The target is hydrogenase expression/formation protein HupF from Bradyrhizobium diazoefficiens.

Target sequence: MCLGLPMTIVETDGVSALCAFRGEQRRVSMLLLSNPPVGTHVLVYIDTAIRLLDEEEARLIGAAIDGLGAALDGEDCDRFFADLIDREPQLPAHLRSE

Starting minibinder sequence: SYRAVARDRRGNRYVFTLNDDGFVERVRIFGREVEPLVVIFRPDKSAILLFRDAQGIYRLRLPNVRRVPQ

The two are predicted to dock like this:
């Protein structure tokens, strides 16, 4: 099981790219994607980009990974999810029963 | 592997399948599979679930998560 990272392309040669997330950089295969340009957000498993992300998707995934990191360090992760605390889950309408 | 289950006050049922390392491999909501992206099980028995499907990415806080079916 690998965690998907929301990385941003900072340099590309068309078949691979140097990608960044939270100050870390990694060379990532772009073989599954159609030559995305610099600035594109991608979901990366290990060393392969598997899909494109828009800005909001990249932000949401990144924030959740920050919260996971806090939880794994034994810290309170509530600050990363404050808008969800003390409220009912808002399941999207297309997933709701009836 | 093993499972965890949550229900909310509306009766929605969330089933998590975990591997032997404790990571979530599968999430089903009313039997419909969604792609889990990040799952955080909290000490108060709640969970933060970030998941995606064909429509988008969603964030939920699920109360009262229990391991192994009741």
């Amino acid at each position: 099981m690998c965690l998907g990272l929301p990385m941003t392309i900072v340099e590309t040669d068309g078949v691979s790219a140097l990608c960044a997330f939270r100050g870390e950089q990694r060379r990532v295969s772009m073989l599954l994607l159609s030559n995305p340009p610099v600035g594109t957000h991608v979901l990366v498993y290990i060393d392969t980009a598997i899909r494109l992300l828009d800005e909001e998707e990249a932000r949401l995934i990144g924030a959740a990974i920050d919260g996971l990191g806090a939880a794994l360090d034994g810290e309170d992760c509530d600050r990363f999810f404050a808008d969800l605390i003390d409220r009912e889950p808002q399941l999207p309408a297309h997933l709701r029963s009836e | 592997s093993y499972r965890a289950v949550a229900r909310d006050r509306r009766g929605n049922r969330y089933v998590f399948t975990l591997n032997d390392d404790g990571f979530v491999e599968r999430v089903r909501i009313f039997g419909r599979e969604v792609e889990p992206l990040v799952v955080i099980f909290r000490p108060d028995k709640s969970a933060i679930l970030l998941f995606r499907d064909a429509q988008g990415i969603y964030r939920l806080r699920l109360p009262n998560v229990r391991r192994v079916p009741q």

All structures here are computer models, and the effects on binding are predicted from them rather than measured.

Q: What happens on changing Leu37 to Trp in the binder's fourth strand?

A: The predicted effect is strongly negative. Leu37 rests against Ile61 on a target helix, whereas the tryptophan variant has no reliable docked position. The double ring may be too bulky here. The starting design remains the current lead.

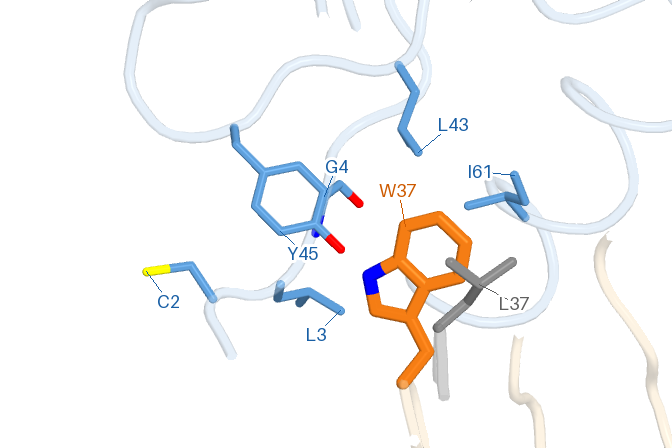
Leu37 to Trp near target Leu43, Tyr45 and Ile61, with the old side chain gray, the new one orange and target residues blue. These views use one predicted model apiece and draw its polar contacts as dashes; a bond that most other predictions lack is treated as absent in the text.

Q: How does Leu50 to Tyr, in strand five, fare?

A: This variant is expected to be a much weaker binder and is dropped. Leu50 meets target Ile61 and Ala64, a nonpolar patch that probably accommodates a large, hydroxyl-bearing ring poorly. With tyrosine, the binder's placement becomes uncertain.

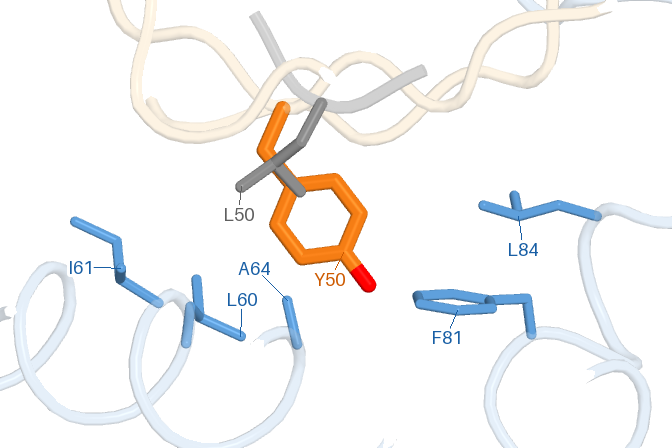
Leu50 to Tyr beside target Ile61, Ala64 and Phe81.

Q: What about Arg42 to Tyr in strand four, with Leu50 to Met?

A: The pair has a large negative predicted effect and is discarded. Arg42 touches target Cys77 and forms a salt bridge with target Asp78, while Leu50 lies on the helix. No dependable complex emerges to show which replacement is responsible.

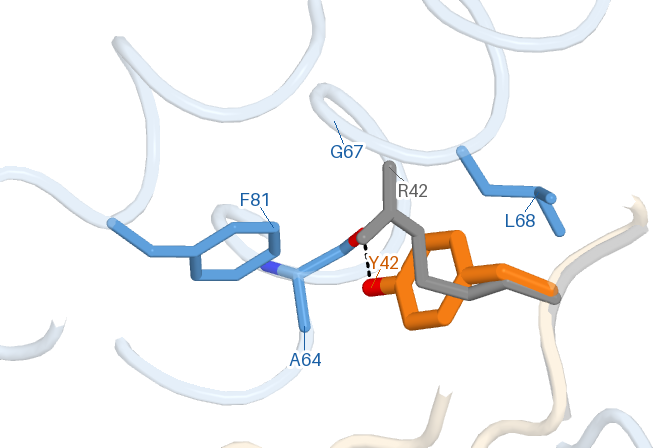
Arg42 to Tyr near target Leu68 and Phe81, with the old binder overlaid on the new pose.

Q: What follows from Arg9 to Asn in a loop, with Arg42 to Asn?

A: The predicted effect is positive, and this variant becomes the current lead. Asn9 keeps the contact with target Glu88 and adds a hydrogen bond to it. Asn42 gives up the salt bridge to target Asp78 and only grazes target Cys77. This comparison cannot separate their contributions.

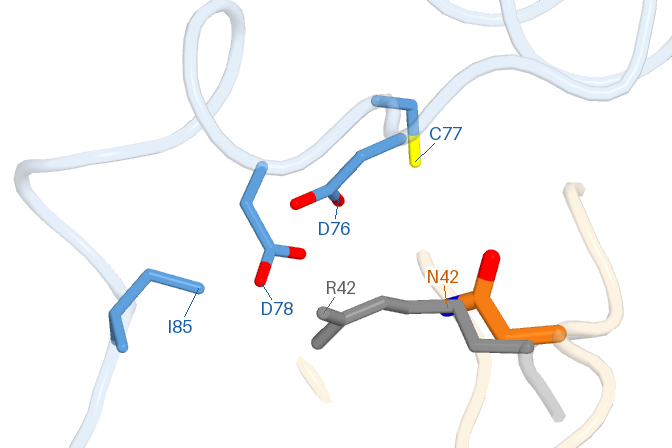
Arg42 to Asn beside target Cys77 and Asp78.

Q: How do Phe23 to Leu in a loop and Ile40 to Pro in strand four compare?

A: The predicted effect is neutral, so neither is kept. Phe23 brushes target Met1, whereas Leu23 reaches target Leu68 and Leu72. Pro40 retains isoleucine's contacts with target Leu68 and Phe81 and adds target Ala64, Gly67 and Cys77. Losses elsewhere, including binder Leu37 against target Ile61, may offset this.

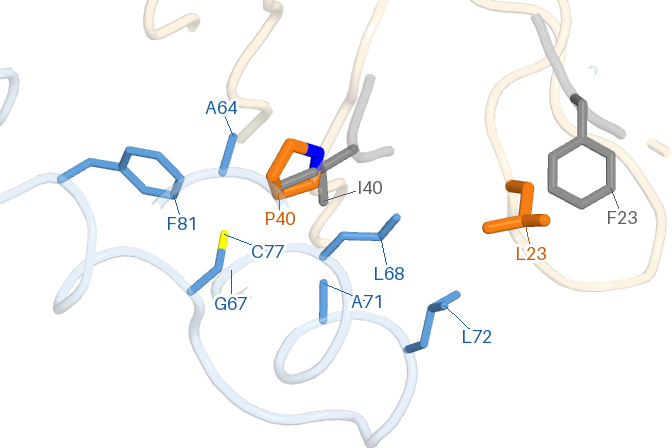
Ile40 to Pro and Phe23 to Leu around target Leu68, Leu72 and Phe81.

Q: What does Leu37 to Val do alongside Tyr58 to Leu in strand six?

A: A weaker binder is expected, and the current lead stands. Val37 still touches target Ile61. Leu58 keeps target Pro92 but loses target His94, and binder Asn9 separates from target Glu88. The missing aromatic ring may matter, though it is not tested alone.

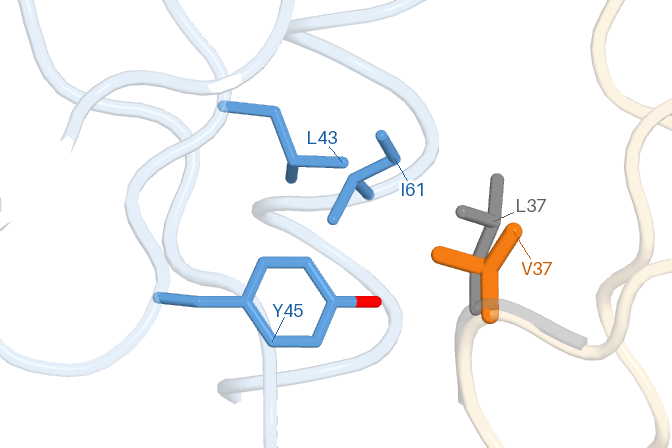
Leu37 to Val near target Leu43, Tyr45 and Ile61.

Q: And Arg59 to Leu in strand six, with Pro63 to Ala in the following loop?

A: The predicted effect is sharply negative, so both are rejected. Leucine cannot reproduce the salt bridge from Arg59 to target Asp83, while Pro63 has only a glancing contact with target Pro89. Lost charge or a looser loop could contribute, but the new complex is too uncertain to tell.

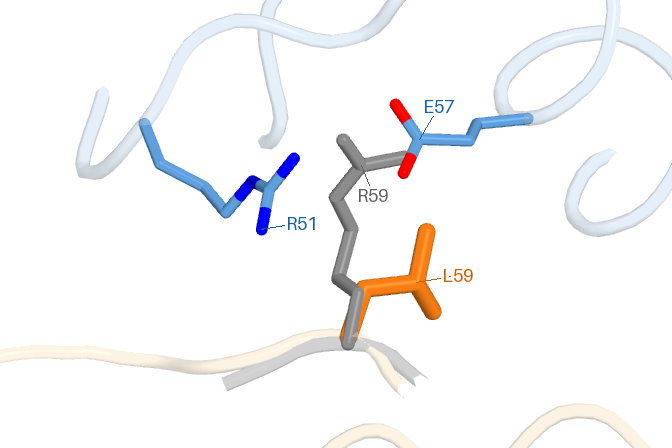
Arg59 to Leu near target Arg51 and Glu57, with the old binder overlaid on the new pose.

Q: What comes of Arg52 to His in strand five?

A: The variant is expected to be a stronger binder, and His52 joins the current lead. Arg52 puts a positive charge against target Arg51, whereas the mostly uncharged histidine hydrogen-bonds to it. Binder Asp53 also gains a backbone hydrogen bond to that arginine. Trading repulsion for hydrogen bonding probably explains the gain.

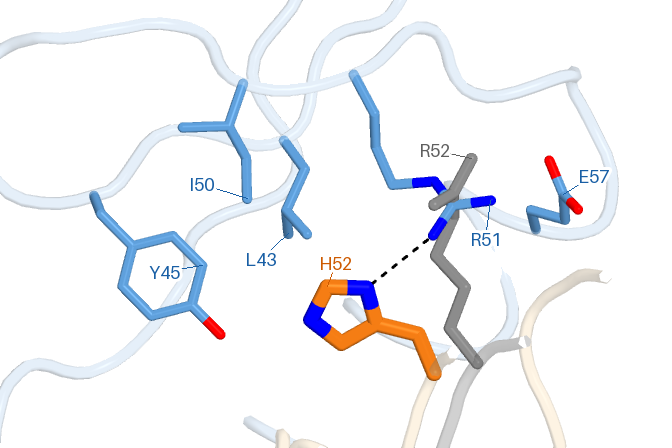
Arg52 to His beside target Leu43 and Arg51.

Q: What does the reversal Asn9 to Arg do?

A: Predicted binding is about the same, so Asn9 stays. Arginine engages target Glu88 through a salt bridge and a backbone hydrogen bond. However, binder Asp8 now lies near that glutamate, and their repulsion may cancel the benefit.

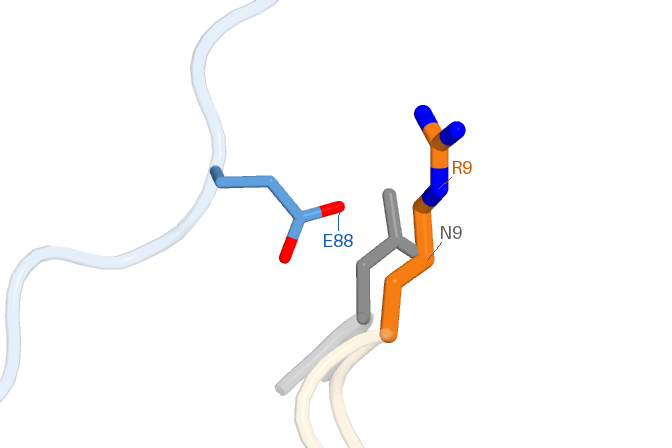
Asn9 to Arg beside target Glu88.

Q: How about Arg32 to Phe in a loop, with Val38 to Trp in strand four?

A: This is expected to be a far weaker binder and is set aside. Arg32 hydrogen-bonds to the backbone of target His94, and Val38 sits against target Ala64 and Leu68. Phenylalanine's side chain cannot donate that bond, and tryptophan may crowd the helix. Either could explain why no trustworthy docking results.

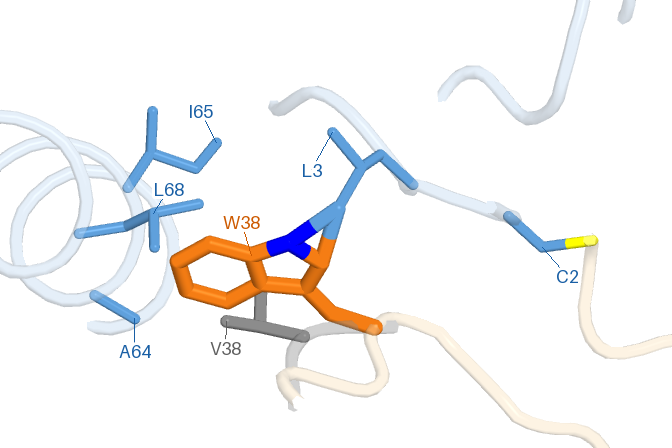
Val38 to Trp near target Ala64, Ile65 and Leu68.

Q: What is the effect of Arg10 to Asn in a loop?

A: It is predicted to be neutral, and Arg10 remains. Asparagine removes a positive charge near target Arg96 but finds no steady partner, which suggests that this repulsion costs little.

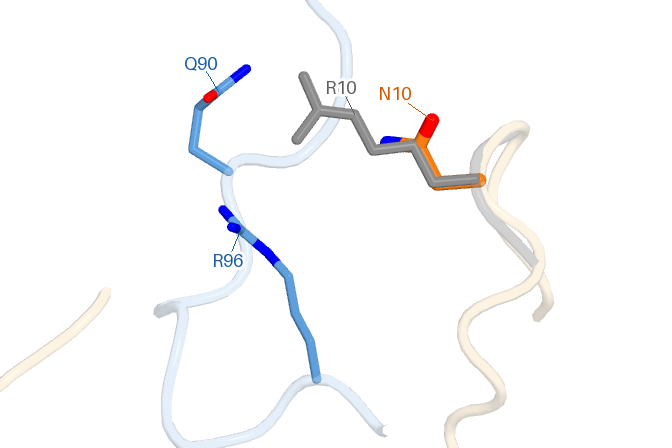
Arg10 to Asn near target Gln90 and Arg96.

Q: How does Asn42 to Leu compare?

A: Similar binding is expected, and Asn42 is retained. Both side chains merely skim target Cys77, so leucine apparently finds little nonpolar surface to cover.

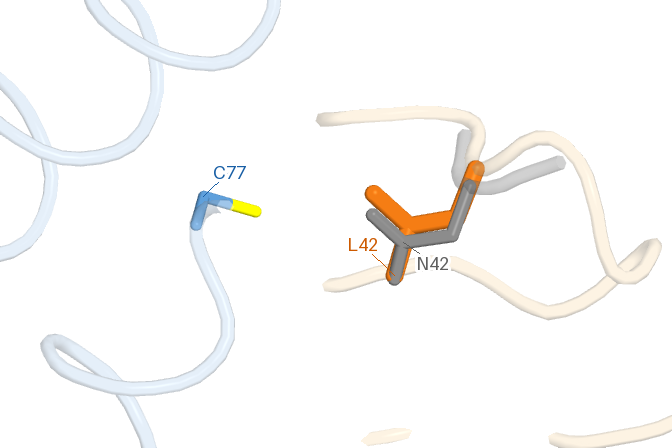
Asn42 to Leu near target Cys77.

Q: What if Asn9 to Arg is combined with another loop replacement, Phe30 to Asn?

A: The predicted effect is positive, and both enter the current lead. Phe30 lies against target Arg96 and Ser97. Asn30 keeps the serine contact and hydrogen-bonds to the backbone of target Leu95, while binder Asn12 gains a bond to the backbone of target Ser97. Arg9 still engages target Glu88. Since Arg9 alone was neutral, Asn30 probably drives the gain, its amide suiting the target's accessible backbone.

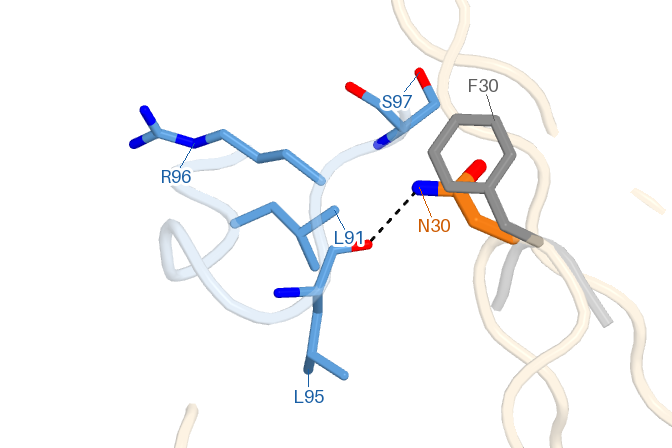
Phe30 to Asn beside target Leu95, Arg96 and Ser97.

Q: What happens with Ile57 to Val in strand six?

A: Little change is predicted, so Ile57 stays. The shorter valine still reaches target Glu57 and Ile61 but loses target Arg51, a contact that seems dispensable.

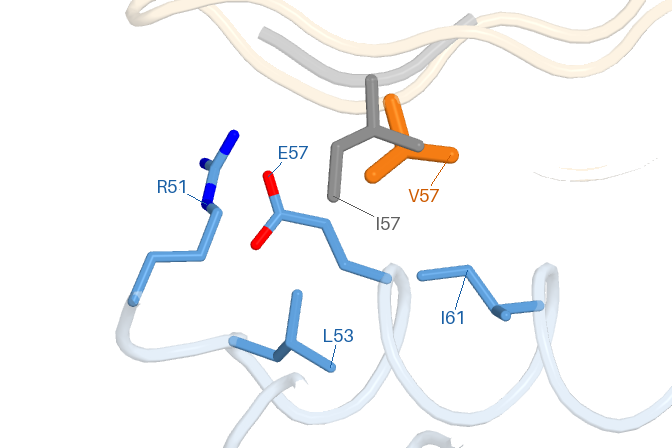
Ile57 to Val among target Arg51, Glu57 and Ile61.

Q: And Ile57 to Val together with His52 to Arg?

A: A much weaker binder is expected, and the pair is dropped. The histidine that bonds to target Arg51 is gone, and the binder cannot be placed reliably. Valine alone was tolerated, which points to renewed repulsion from Arg52, perhaps compounded by the smaller neighbour.

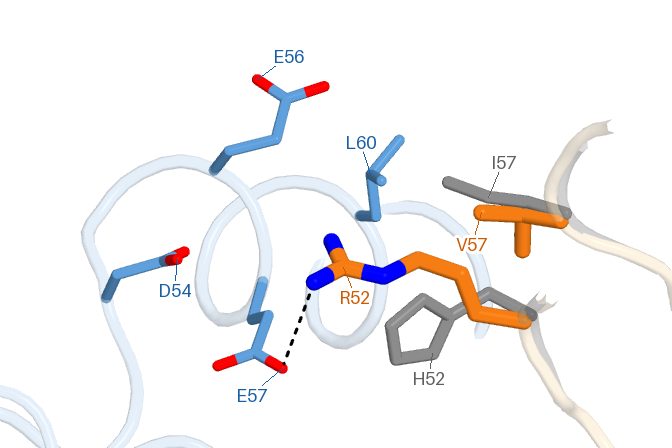
His52 to Arg and Ile57 to Val near target Glu56 and Glu57, with the old binder overlaid on the new pose.

Q: How does Leu60 to Tyr in strand six fare?

A: The predicted effect is neutral, leaving the current lead unchanged. Both residues lie along target Pro89, Gln90 and Leu91. Tyrosine adds a hydrogen bond to that glutamine's backbone, but binder Asn12 loses its bond to target Ser97, possibly an even trade.

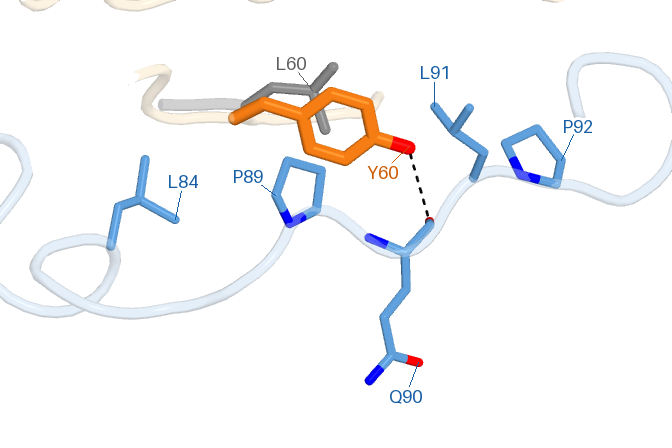
Leu60 to Tyr along target Pro89, Gln90 and Leu91.

Q: What about Ile57 to Asn with Arg61 to Met, both in strand six?

A: Their predicted effect is strongly negative, and neither is adopted. Ile57 covers target Ile61, while binder Arg61 leans on target Leu84 and Ile85. A polar amide may suit position 57 poorly, but the uncertain complex leaves the cause unresolved.

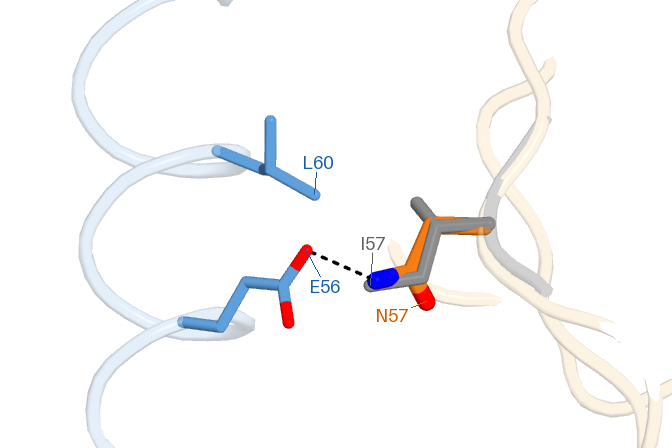
Ile57 to Asn near target Glu56 and Leu60, with the old binder overlaid on the new pose.

Q: What follows from Arg32 to Glu with Arg61 to Leu?

A: The variant is expected to be a far weaker binder and is rejected. Leu61 preserves the contacts with target Leu84 and Ile85. Glu32 loses arginine's hydrogen bonds to the backbone of target His94 and Leu95 and has no lasting partner. That is the likelier cause, as a carboxylate cannot donate to backbone carbonyls, though it is not isolated.

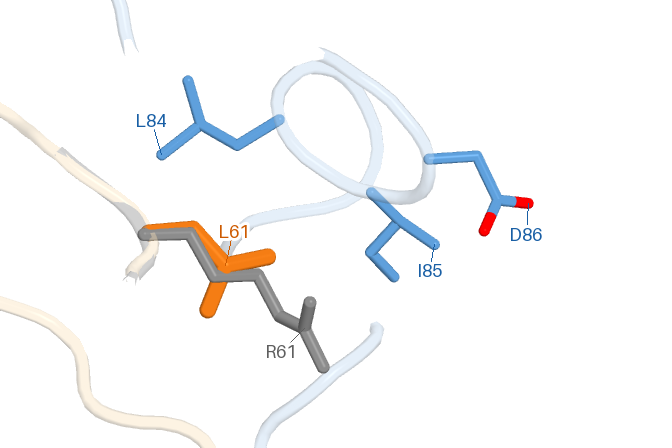
Arg61 to Leu beside target Leu84 and Ile85.

Q: What does His52 to Arg do with Arg59 to Gln?

A: The predicted effect is large and negative, so the current lead holds. Arg52 again faces the like charge of target Arg51 in place of a hydrogen bond. Gln59 bonds to the backbone of target Leu60 but forfeits the salt bridge to target Asp83. Both changes in charge may contribute.

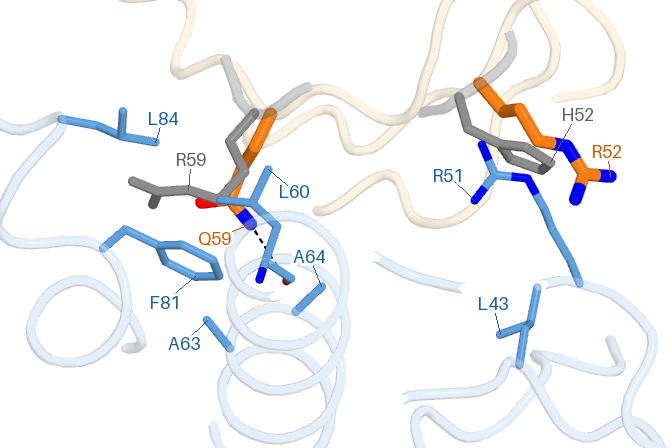
Arg59 to Gln and His52 to Arg near target Arg51, Leu60 and Leu84.

The best design overall carries Phe30 to Asn, Arg42 to Asn and Arg52 to His, with position 9 back to arginine. It is expected to be a much stronger binder than the start, and its interface is modelled with confidence.

Final sequence: SYRAVARDRRGNRYVFTLNDDGFVERVRINGREVEPLVVIFNPDKSAILLFHDAQGIYRLRLPNVRRVPQ

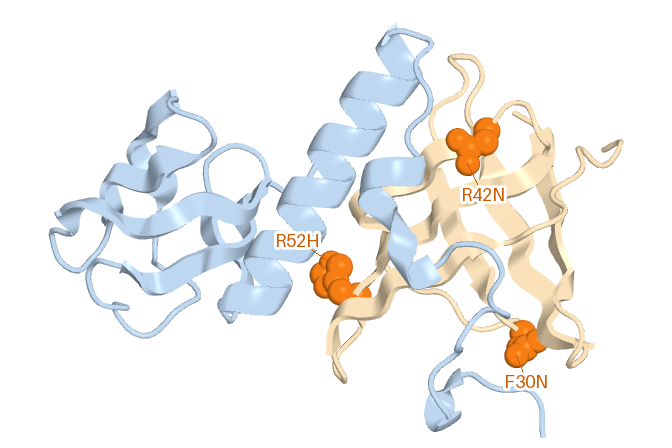
The final complex, with the target pale blue, the binder pale orange and side chains that differ from the start as orange spheres.

Against HupF, the predictions favor moderately sized nonpolar side chains at binder positions 37, 38, 40, 50 and 57, covering the target helix around Ile61, Ala64 and Leu68. They favor histidine at 52, opposite target Arg51, and hydrogen-bond donors, Asn30 and Arg32, for the backbone of target His94 and Leu95. Binder Tyr58 and the salt bridge from Arg59 to target Asp83 appear worth keeping, although the evidence for them and for Arg32 comes from paired replacements. Binder positions 9, 10 and 60 allow some variation, and 42 accepts asparagine or leucine. The predictions argue against large aromatic rings at 37 and 50, possibly also at 38, and against a positive charge at 52.